# A helical minibinder for a GspE N-terminal domain-containing protein

The target is a type II secretion system protein GspE N-terminal domain-containing protein from Planctomycetota, and the sequence shown may be one domain of it. Its site is mostly helical, with hydrophobic side chains lying among charged and polar ones.

Target sequence: MRFGEYLIKKGKIEESELEDALRFQREEHITLGVLAIREKALNNEQLSKILDCQREKGGLFGEIATDLGFLSKKVVDKLLILQKKKHNLIGEILVLYGAIGKEEMEEELRQFHEAAGRKK

The binder has 69 residues and three helices.

Starting sequence: SDREMLIALLIHFLKRILKMGEERDPDSPKTQELMAQAEGILKEIQSVTSDEQVDALIQRAMAVRDGIR

Predicted structure:
Amino acid sequence: MRFGEYLIKKGKIEESELEDALRFQREEHITLGVLAIREKALNNEQLSKILDCQREKGGLFGEIATDLGFLSKKVVDKLLILQKKKHNLIGEILVLYGAIGKEEMEEELRQFHEAAGRKK
Amino acid sequence: SDREMLIALLIHFLKRILKMGEERDPDSPKTQELMAQAEGILKEIQSVTSDEQVDALIQRAMAVRDGIR
Repeated sequence: MRFGEYLIKKGKIEESELEDALRFQREEHITLGVLAIREKALNNEQLSKILDCQREKGGLFGEIATDLGFLSKKVVDKLLILQKKKHNLIGEILVLYGAIGKEEMEEELRQFHEAAGRKK
Repeated sequence: SDREMLIALLIHFLKRILKMGEERDPDSPKTQELMAQAEGILKEIQSVTSDEQVDALIQRAMAVRDGIR
């Protein structure tokens, strides 16, 4: 069971809120930029500049990042591998949308992972 | 950190708002004001030092998005 579905079962969010969050995640291809921040490969100013270039001229996030000199090709390849593992950002997006509070989301995520871990 | 993650998501959200303004009615004084508000929020992100400030910026960004719809 995925975390978003878990939150619906717990009565913490509604289906429409999950659908909006998933749509945002898919439409903006935001995972690579957020992962770059998490890995401390970019700062907020660099992220903002890459996104400006992408909006104005188009192109792939990773290519723009390397063209601007903010990321090496090796780092971009690492981030793409992390992205393919479908790192779940849905909790953070739900917090952004106000569907769940930050502290409540973090507690539910901890409980969710503990429930998954008990199966081993 | 989780603050940095939320800020990154907010930056993506604000850039989408700017794109929406450019596509819909970029010459409208209302749209120009809303896009200026989005740009102002992007500037304030650079000096954020607390979770309360992030929450306030998010609420402002959501209001701008609603105004552009």

All structures and outcomes here are computed, so they are plausible predictions that no measurement has confirmed. Each candidate makes one substitution in the working design, meaning the best design so far, and is compared with it.

## Helix 1 and the hydrophobic surface

Problem: What happens on changing binder Ile11 to Thr, in helix 1?

Solution: Computed binding goes down. Ile11 rests against target Asn44, Leu47 and Ser48, while the threonine candidate cannot be placed reliably on the target. A smaller, more polar side chain probably covers Leu47 less well. Ile11 stays.

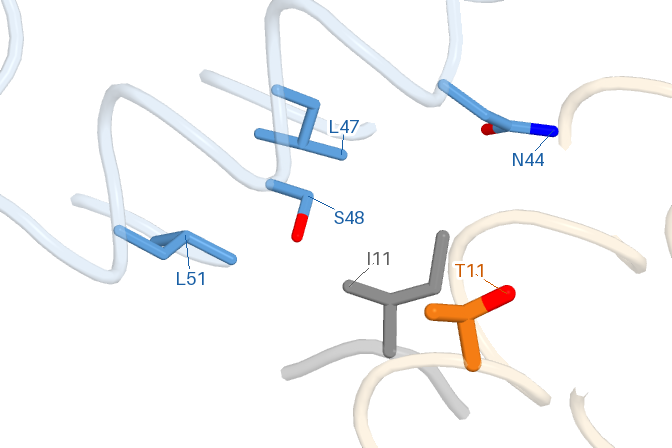
Binder Ile11 to Thr, with the old side chain gray, the new one orange, and target Asn44, Leu47, Ser48 and Leu51 blue. Each close-up shows one of several predicted models, with close polar atoms joined by dashes; a bond that most other predictions lack is treated as absent in the text.

Problem: How does the binder fare with Phe13 to Met?

Solution: Predicted binding is about the same. Phe13 lies against target Phe24, Leu96 and Tyr97, and methionine keeps Phe24 and Leu96 while losing Tyr97. Its flexible hydrophobic chain seems an adequate stand-in for the ring. With no gain, the working design keeps Phe13.

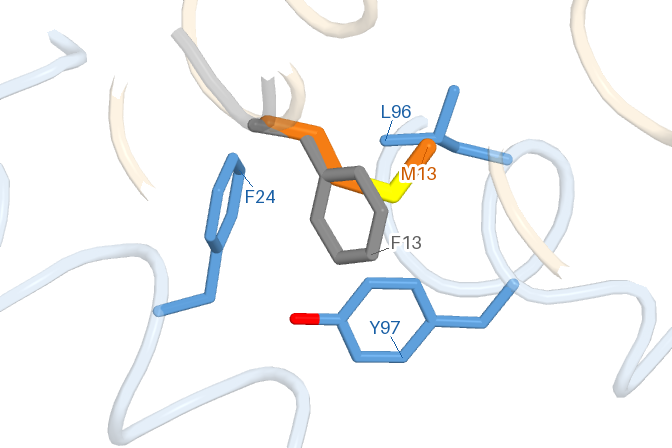
Binder Phe13 to Met, with target Phe24, Leu96 and Tyr97.

Problem: At the same position, what does Phe13 to Ile do?

Solution: It is predicted to weaken binding and is dropped. No dependable bound arrangement emerges to compare with the ring's contacts. Since methionine is tolerated, shape may matter more than aromaticity: isoleucine branches near the backbone and may not reach target Phe24 and Leu96 as well.

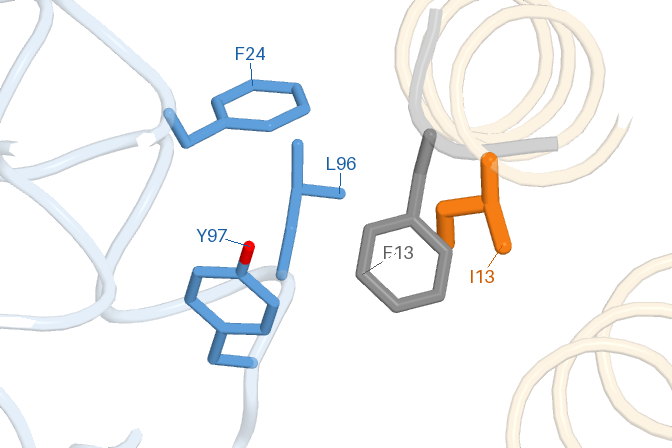
Binder Phe13 to Ile, with target Phe24, Leu96 and Tyr97.

Problem: What follows from changing binder His12 to Lys?

Solution: Computed binding goes down, so His12 remains. Histidine sits against target Ile30 and Leu51, whereas lysine leaves the binder's placement uncertain. Histidine is often neutral, and a full positive charge is probably costly beside these hydrophobic residues.

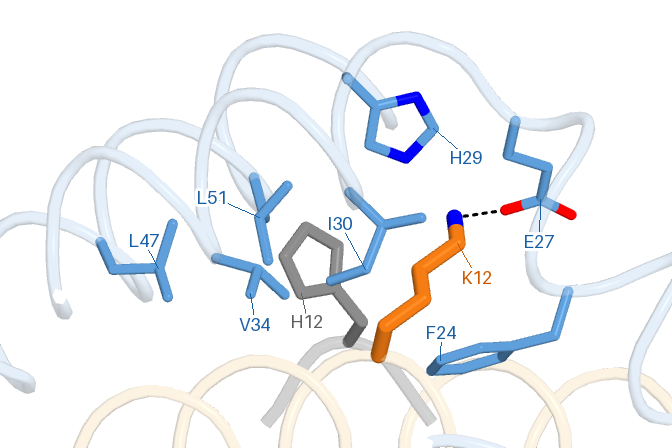
Binder His12 to Lys, among target residues including Phe24, Ile30, Leu47 and Leu51.

Problem: One helical turn earlier, what is the effect of binder Leu9 to Tyr?

Solution: The substitution is predicted to weaken binding and is set aside. Leu9 nestles among target Ile30, Val34, Glu92 and Ile93. The tyrosine complex is too uncertain to read, but ring size and a polar hydroxyl are both possible burdens in this largely nonpolar spot.

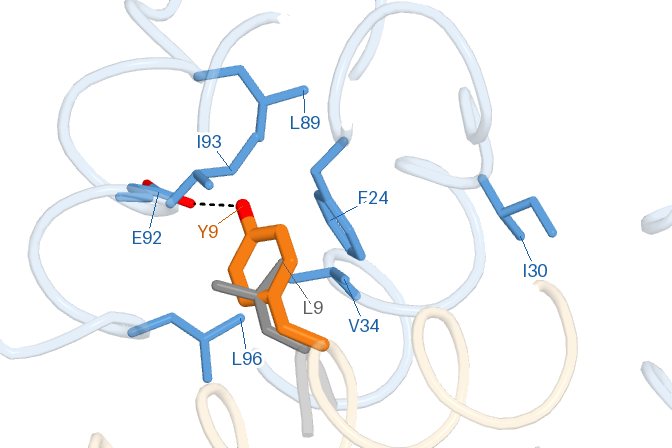
Binder Leu9 to Tyr, among target residues including Ile30, Val34, Glu92 and Ile93.

Problem: How does binder His12 to Arg compare with the working design?

Solution: Computed binding goes down, and histidine is retained. Like lysine, arginine yields no trustworthy fit. Together they suggest that the space by target Ile30 and Leu51 suits a compact ring better than a long, positive side chain.

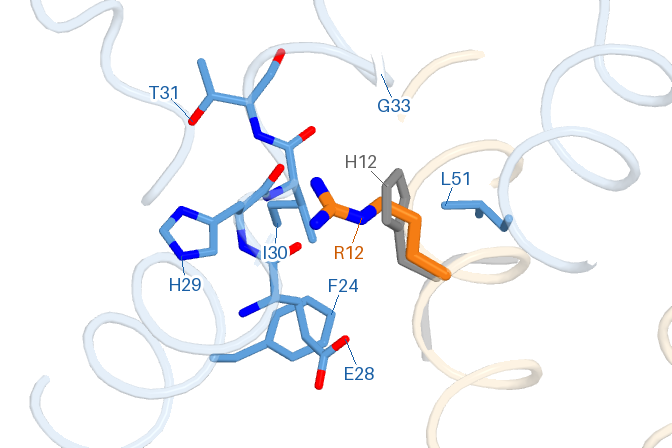
Binder His12 to Arg, laid onto the earlier design's pose, with target residues including Phe24, Ile30 and Leu51.

Problem: What does changing binder Leu10 to Asp do?

Solution: Weaker binding is predicted, so Leu10 stays. It touches target Leu96, and with aspartate the binder has no well-defined position. The likely cost is replacing a hydrophobic contact with a carboxylate that prefers to stay in water.

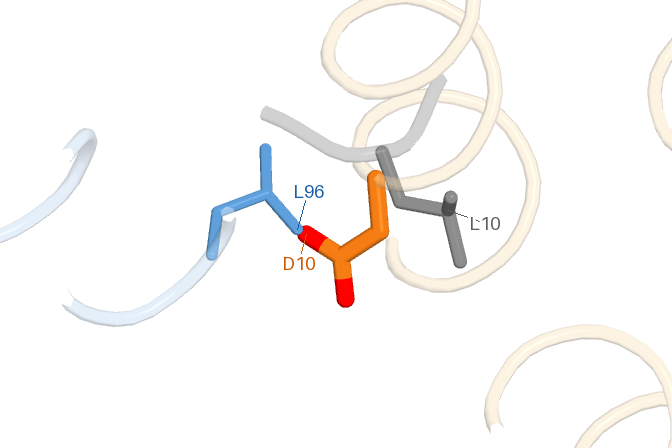
Binder Leu10 to Asp, with target Leu96.

Problem: What is the outcome of binder Leu9 to Phe?

Solution: Computed binding holds about level, and Leu9 is kept. The ring preserves leucine's contacts with target Ile30, Val34, Glu92 and Ile93 and also reaches Phe24 and Leu89. Binder His12 gains a hydrogen bond to the backbone of target His29, yet these additions bring no clear benefit. Because phenylalanine fits, tyrosine's difficulty probably lies in its hydroxyl.

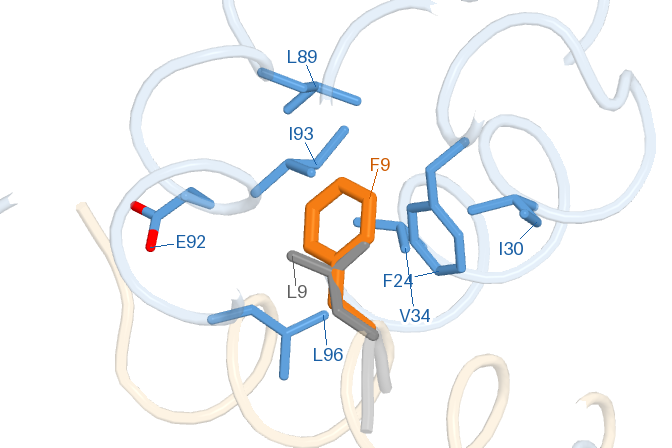
Binder Leu9 to Phe, with target residues including Phe24, Ile30, Leu89 and Ile93.

Problem: How does the binder respond to Leu9 to Pro?

Solution: Computed binding goes down and the candidate is dropped. Its contacts cannot be assigned with confidence. Proline lacks the backbone hydrogen that a helix uses for bonding, so it may distort helix 1 as well as leave leucine's pocket underfilled.

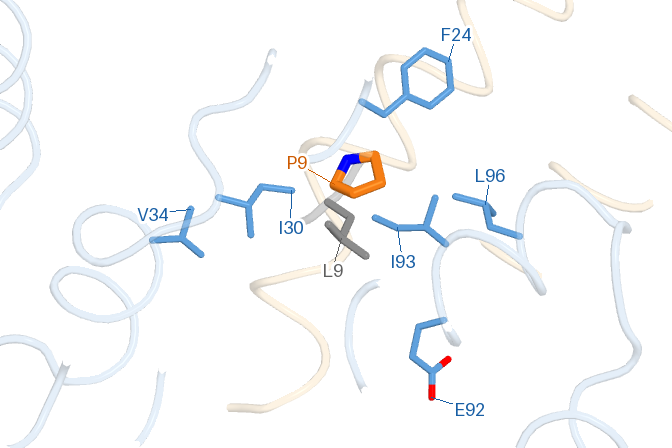
Binder Leu9 to Pro, with target residues including Ile30, Val34, Glu92 and Ile93.

## The N-terminal end of helix 1

Problem: What comes of changing binder Met5 to Tyr?

Solution: This is predicted to weaken binding, so Met5 remains. Methionine lies against target Val34, Arg38 and Glu92, while tyrosine gives no convincing complex. A rigid ring may be unable to follow the surface as the flexible chain does.

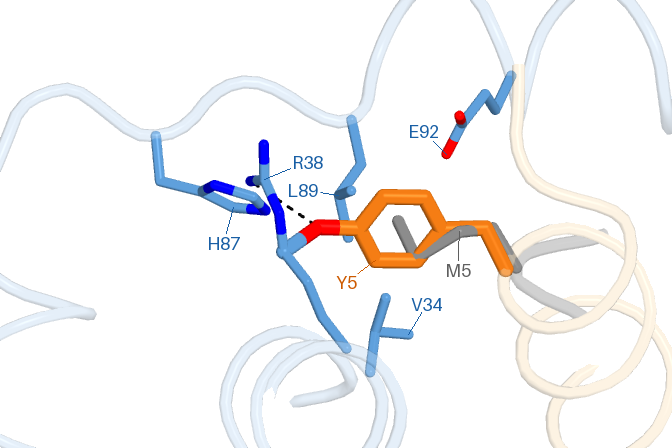
Binder Met5 to Tyr, with target Val34, Arg38, His87, Leu89 and Glu92.

Problem: Next door, what does binder Glu4 to Ile do?

Solution: Predicted binding is essentially unchanged. Glutamate only grazes target Ile37, and isoleucine settles against it. The hydrophobic pairing is reasonable, but may be too peripheral to matter. Glu4 stays.

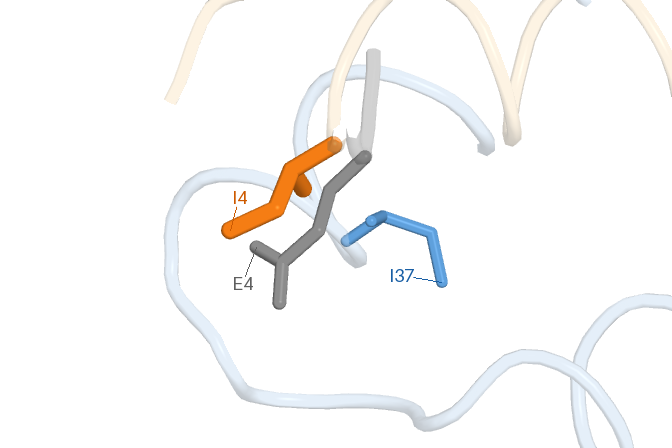
Binder Glu4 to Ile, with target Ile37.

## Helices 2 and 3 at the flanks

Problem: In helix 3, what is the effect of binder Asp51 to Trp?

Solution: Computed binding goes down, and Asp51 is retained. Aspartate forms a salt bridge with target Lys102, which tryptophan cannot do. The new candidate's placement is doubtful, so the lost charge and the added bulk both remain possible causes.

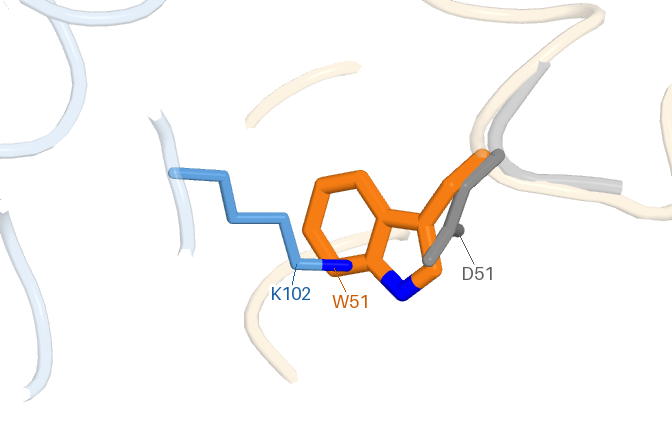
Binder Asp51 to Trp, laid onto the earlier design's pose, with target Lys102.

Problem: Farther along helix 3, how does binder Ile58 to Arg fare?

Solution: Computed binding goes up, and this candidate becomes the working design. Isoleucine touches target Leu96. Arginine keeps that contact and adds a hydrogen bond to the same residue's backbone. The gain probably reflects arginine's dual character, with a hydrocarbon stem for packing and a tip that can donate to a carbonyl oxygen.

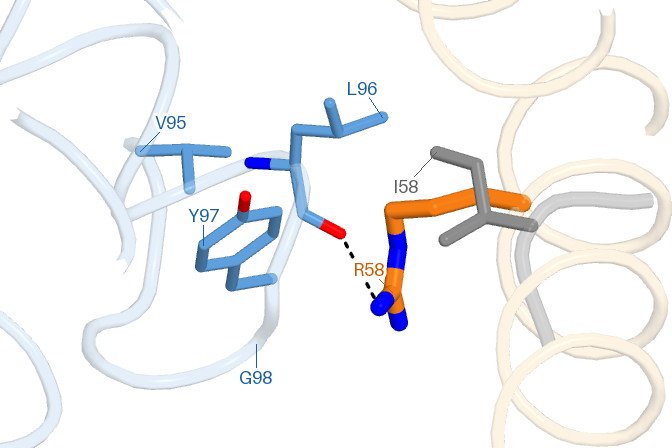
Binder Ile58 to Arg, with target Val95, Leu96, Tyr97 and Gly98.

Problem: With Arg58 in place, what does binder Arg65 to Ala do?

Solution: It makes little difference to predicted binding. Arg65 only brushes target Tyr97, and alanine has no persistent partner, so there seems to be little to lose. The substitution is not carried forward.

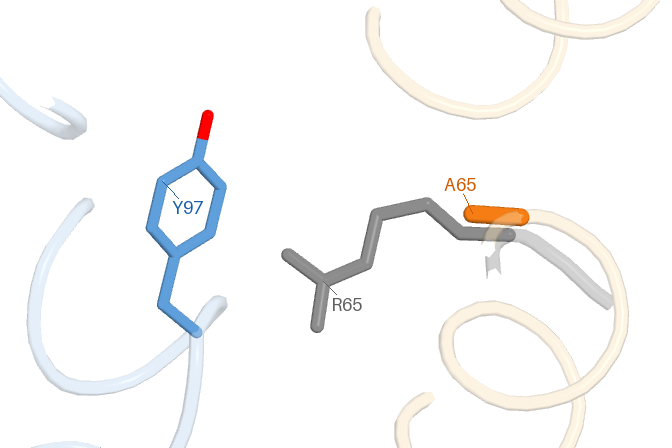
Binder Arg65 to Ala, with target Tyr97.

Problem: In helix 2, what follows from binder Ile45 to His?

Solution: Computed binding stays about the same. Isoleucine makes no lasting contact with the target. Histidine reaches target Asn44, and binder Glu4 gains a backbone hydrogen bond to that residue. These contacts do not explain the flat result, and Ile45 remains.

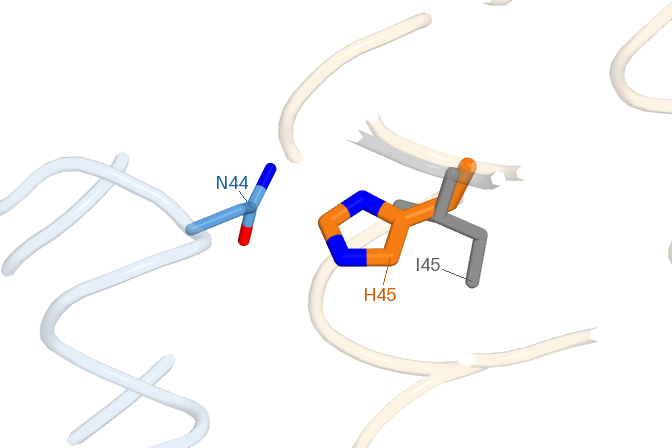
Binder Ile45 to His, with target Asn44.

## Helix 1 and the charged rim

Problem: Back in helix 1, what happens with binder Lys15 to Phe?

Solution: The substitution is predicted to strengthen binding and joins Arg58 in the working design. Lysine touches target Leu51, hydrogen-bonds to Ser48 and forms a salt bridge with Asp52, but also sits near the positive Arg55. Phenylalanine gives up those polar bonds and lies across target Leu51, Asp52 and Arg55.

Elsewhere, binder Glu39 gains a salt bridge with target Arg55 and binder Gln46 a hydrogen bond to target Ser48, although binder Arg16 now approaches the like charge of target Arg23. Broad ring packing, less repulsion at Arg55 and the new polar pairs plausibly outweigh the losses.

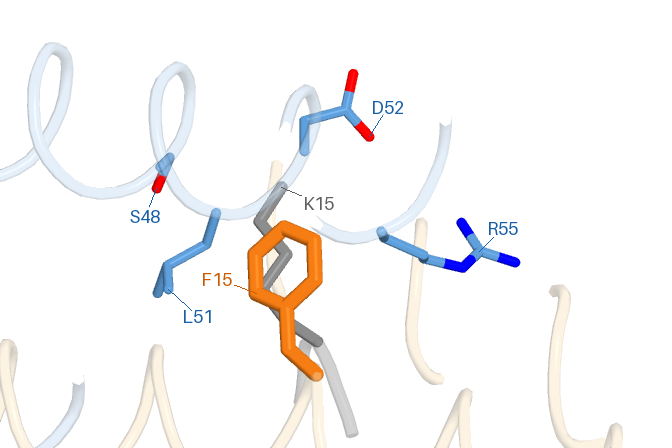
Binder Lys15 to Phe, with target Ser48, Leu51, Asp52 and Arg55.

Problem: What is the result of then changing binder Phe15 to Leu?

Solution: Computed binding goes down sharply, so Phe15 stays. Leucine keeps target Leu51 but loses Asp52 and Arg55, and binder Ile11 loses target Leu47. Binder Arg16 is no longer close to target Arg23, which evidently does not compensate. Leucine is also uncharged, so phenylalanine's advantage probably depends on its reach and flat face, beyond simply removing lysine's charge.

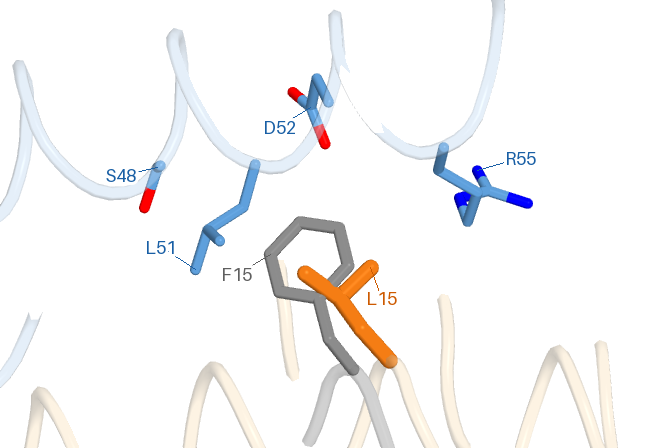
Binder Phe15 to Leu, with target Ser48, Leu51, Asp52 and Arg55.

Problem: At the neighboring position, what does binder Arg16 to Tyr do?

Solution: Computed binding goes up, and Tyr16 is carried forward. Arginine rests on target Phe24 and forms a salt bridge with Glu27, but lies near the positive Arg23. Tyrosine contacts target Phe24 and Glu28. Pairing aromatic rings and removing the repulsion may be worth more than the lost salt bridge.

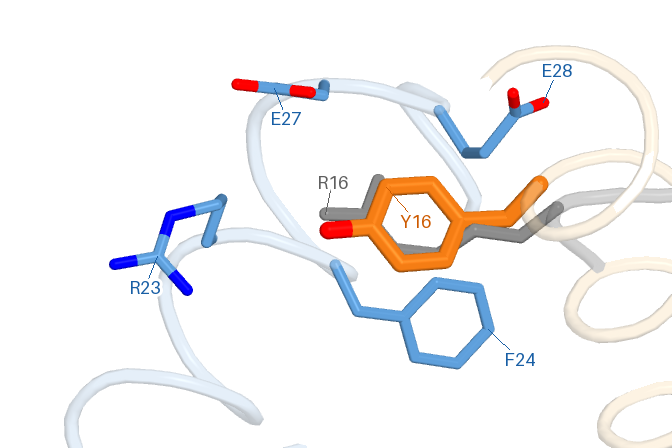
Binder Arg16 to Tyr, with target Arg23, Phe24, Glu27 and Glu28.

## The whole interface

The best design of the series combines Ile58 to Arg, Lys15 to Phe and Arg16 to Tyr. Its computed binding is far better than that of the starting design, and its interface is predicted with confidence.

Final sequence: SDREMLIALLIHFLFYILKMGEERDPDSPKTQELMAQAEGILKEIQSVTSDEQVDALRQRAMAVRDGIR

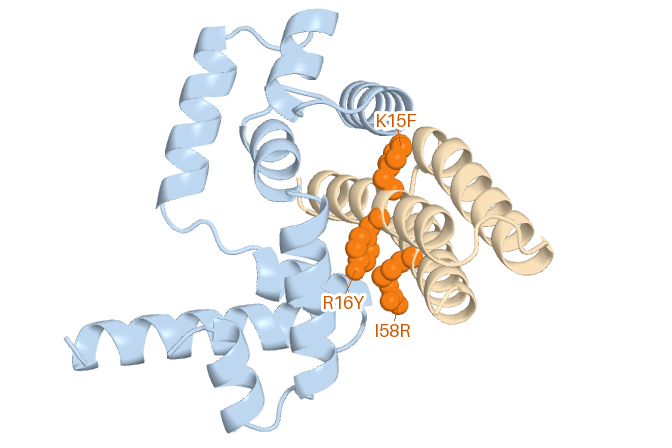
The final complex, with the target pale blue, the binder pale orange, and the substituted binder side chains Phe15, Tyr16 and Arg58 as orange spheres.

The predictions favor an interface carried by a largely hydrophobic face of binder helix 1. Position 5 suits flexible methionine against target Val34, Ile37 and Arg38. Binder position 9 accepts leucine or phenylalanine by target Ile93, and position 13 accepts phenylalanine or methionine by target Phe24 and Leu96. Binder Leu10 and Ile11 cover target Leu96 and Leu47 respectively, while the binder's compact His12 fits beside target Ile30 and Leu51.

Toward the charged rim, aromatic side chains are favored: binder Phe15 across target Leu51, Asp52 and Arg55, and binder Tyr16 against target Phe24 and Glu28. Polar residues support this packing, with binder Arg58 bonding to the backbone of target Leu96 and binder Glu22 and Glu39 pairing with target Arg55.

In the binder, the predictions argue against long positive side chains at position 12, aspartate at 10, threonine at 11, tyrosine at 5 or 9, proline at 9 and tryptophan at 51. Hydrophobicity alone appears insufficient, since isoleucine at 13 and especially leucine at 15 lower computed binding. The substitutions tried at 4, 45 and 65 change little, even where they add contacts.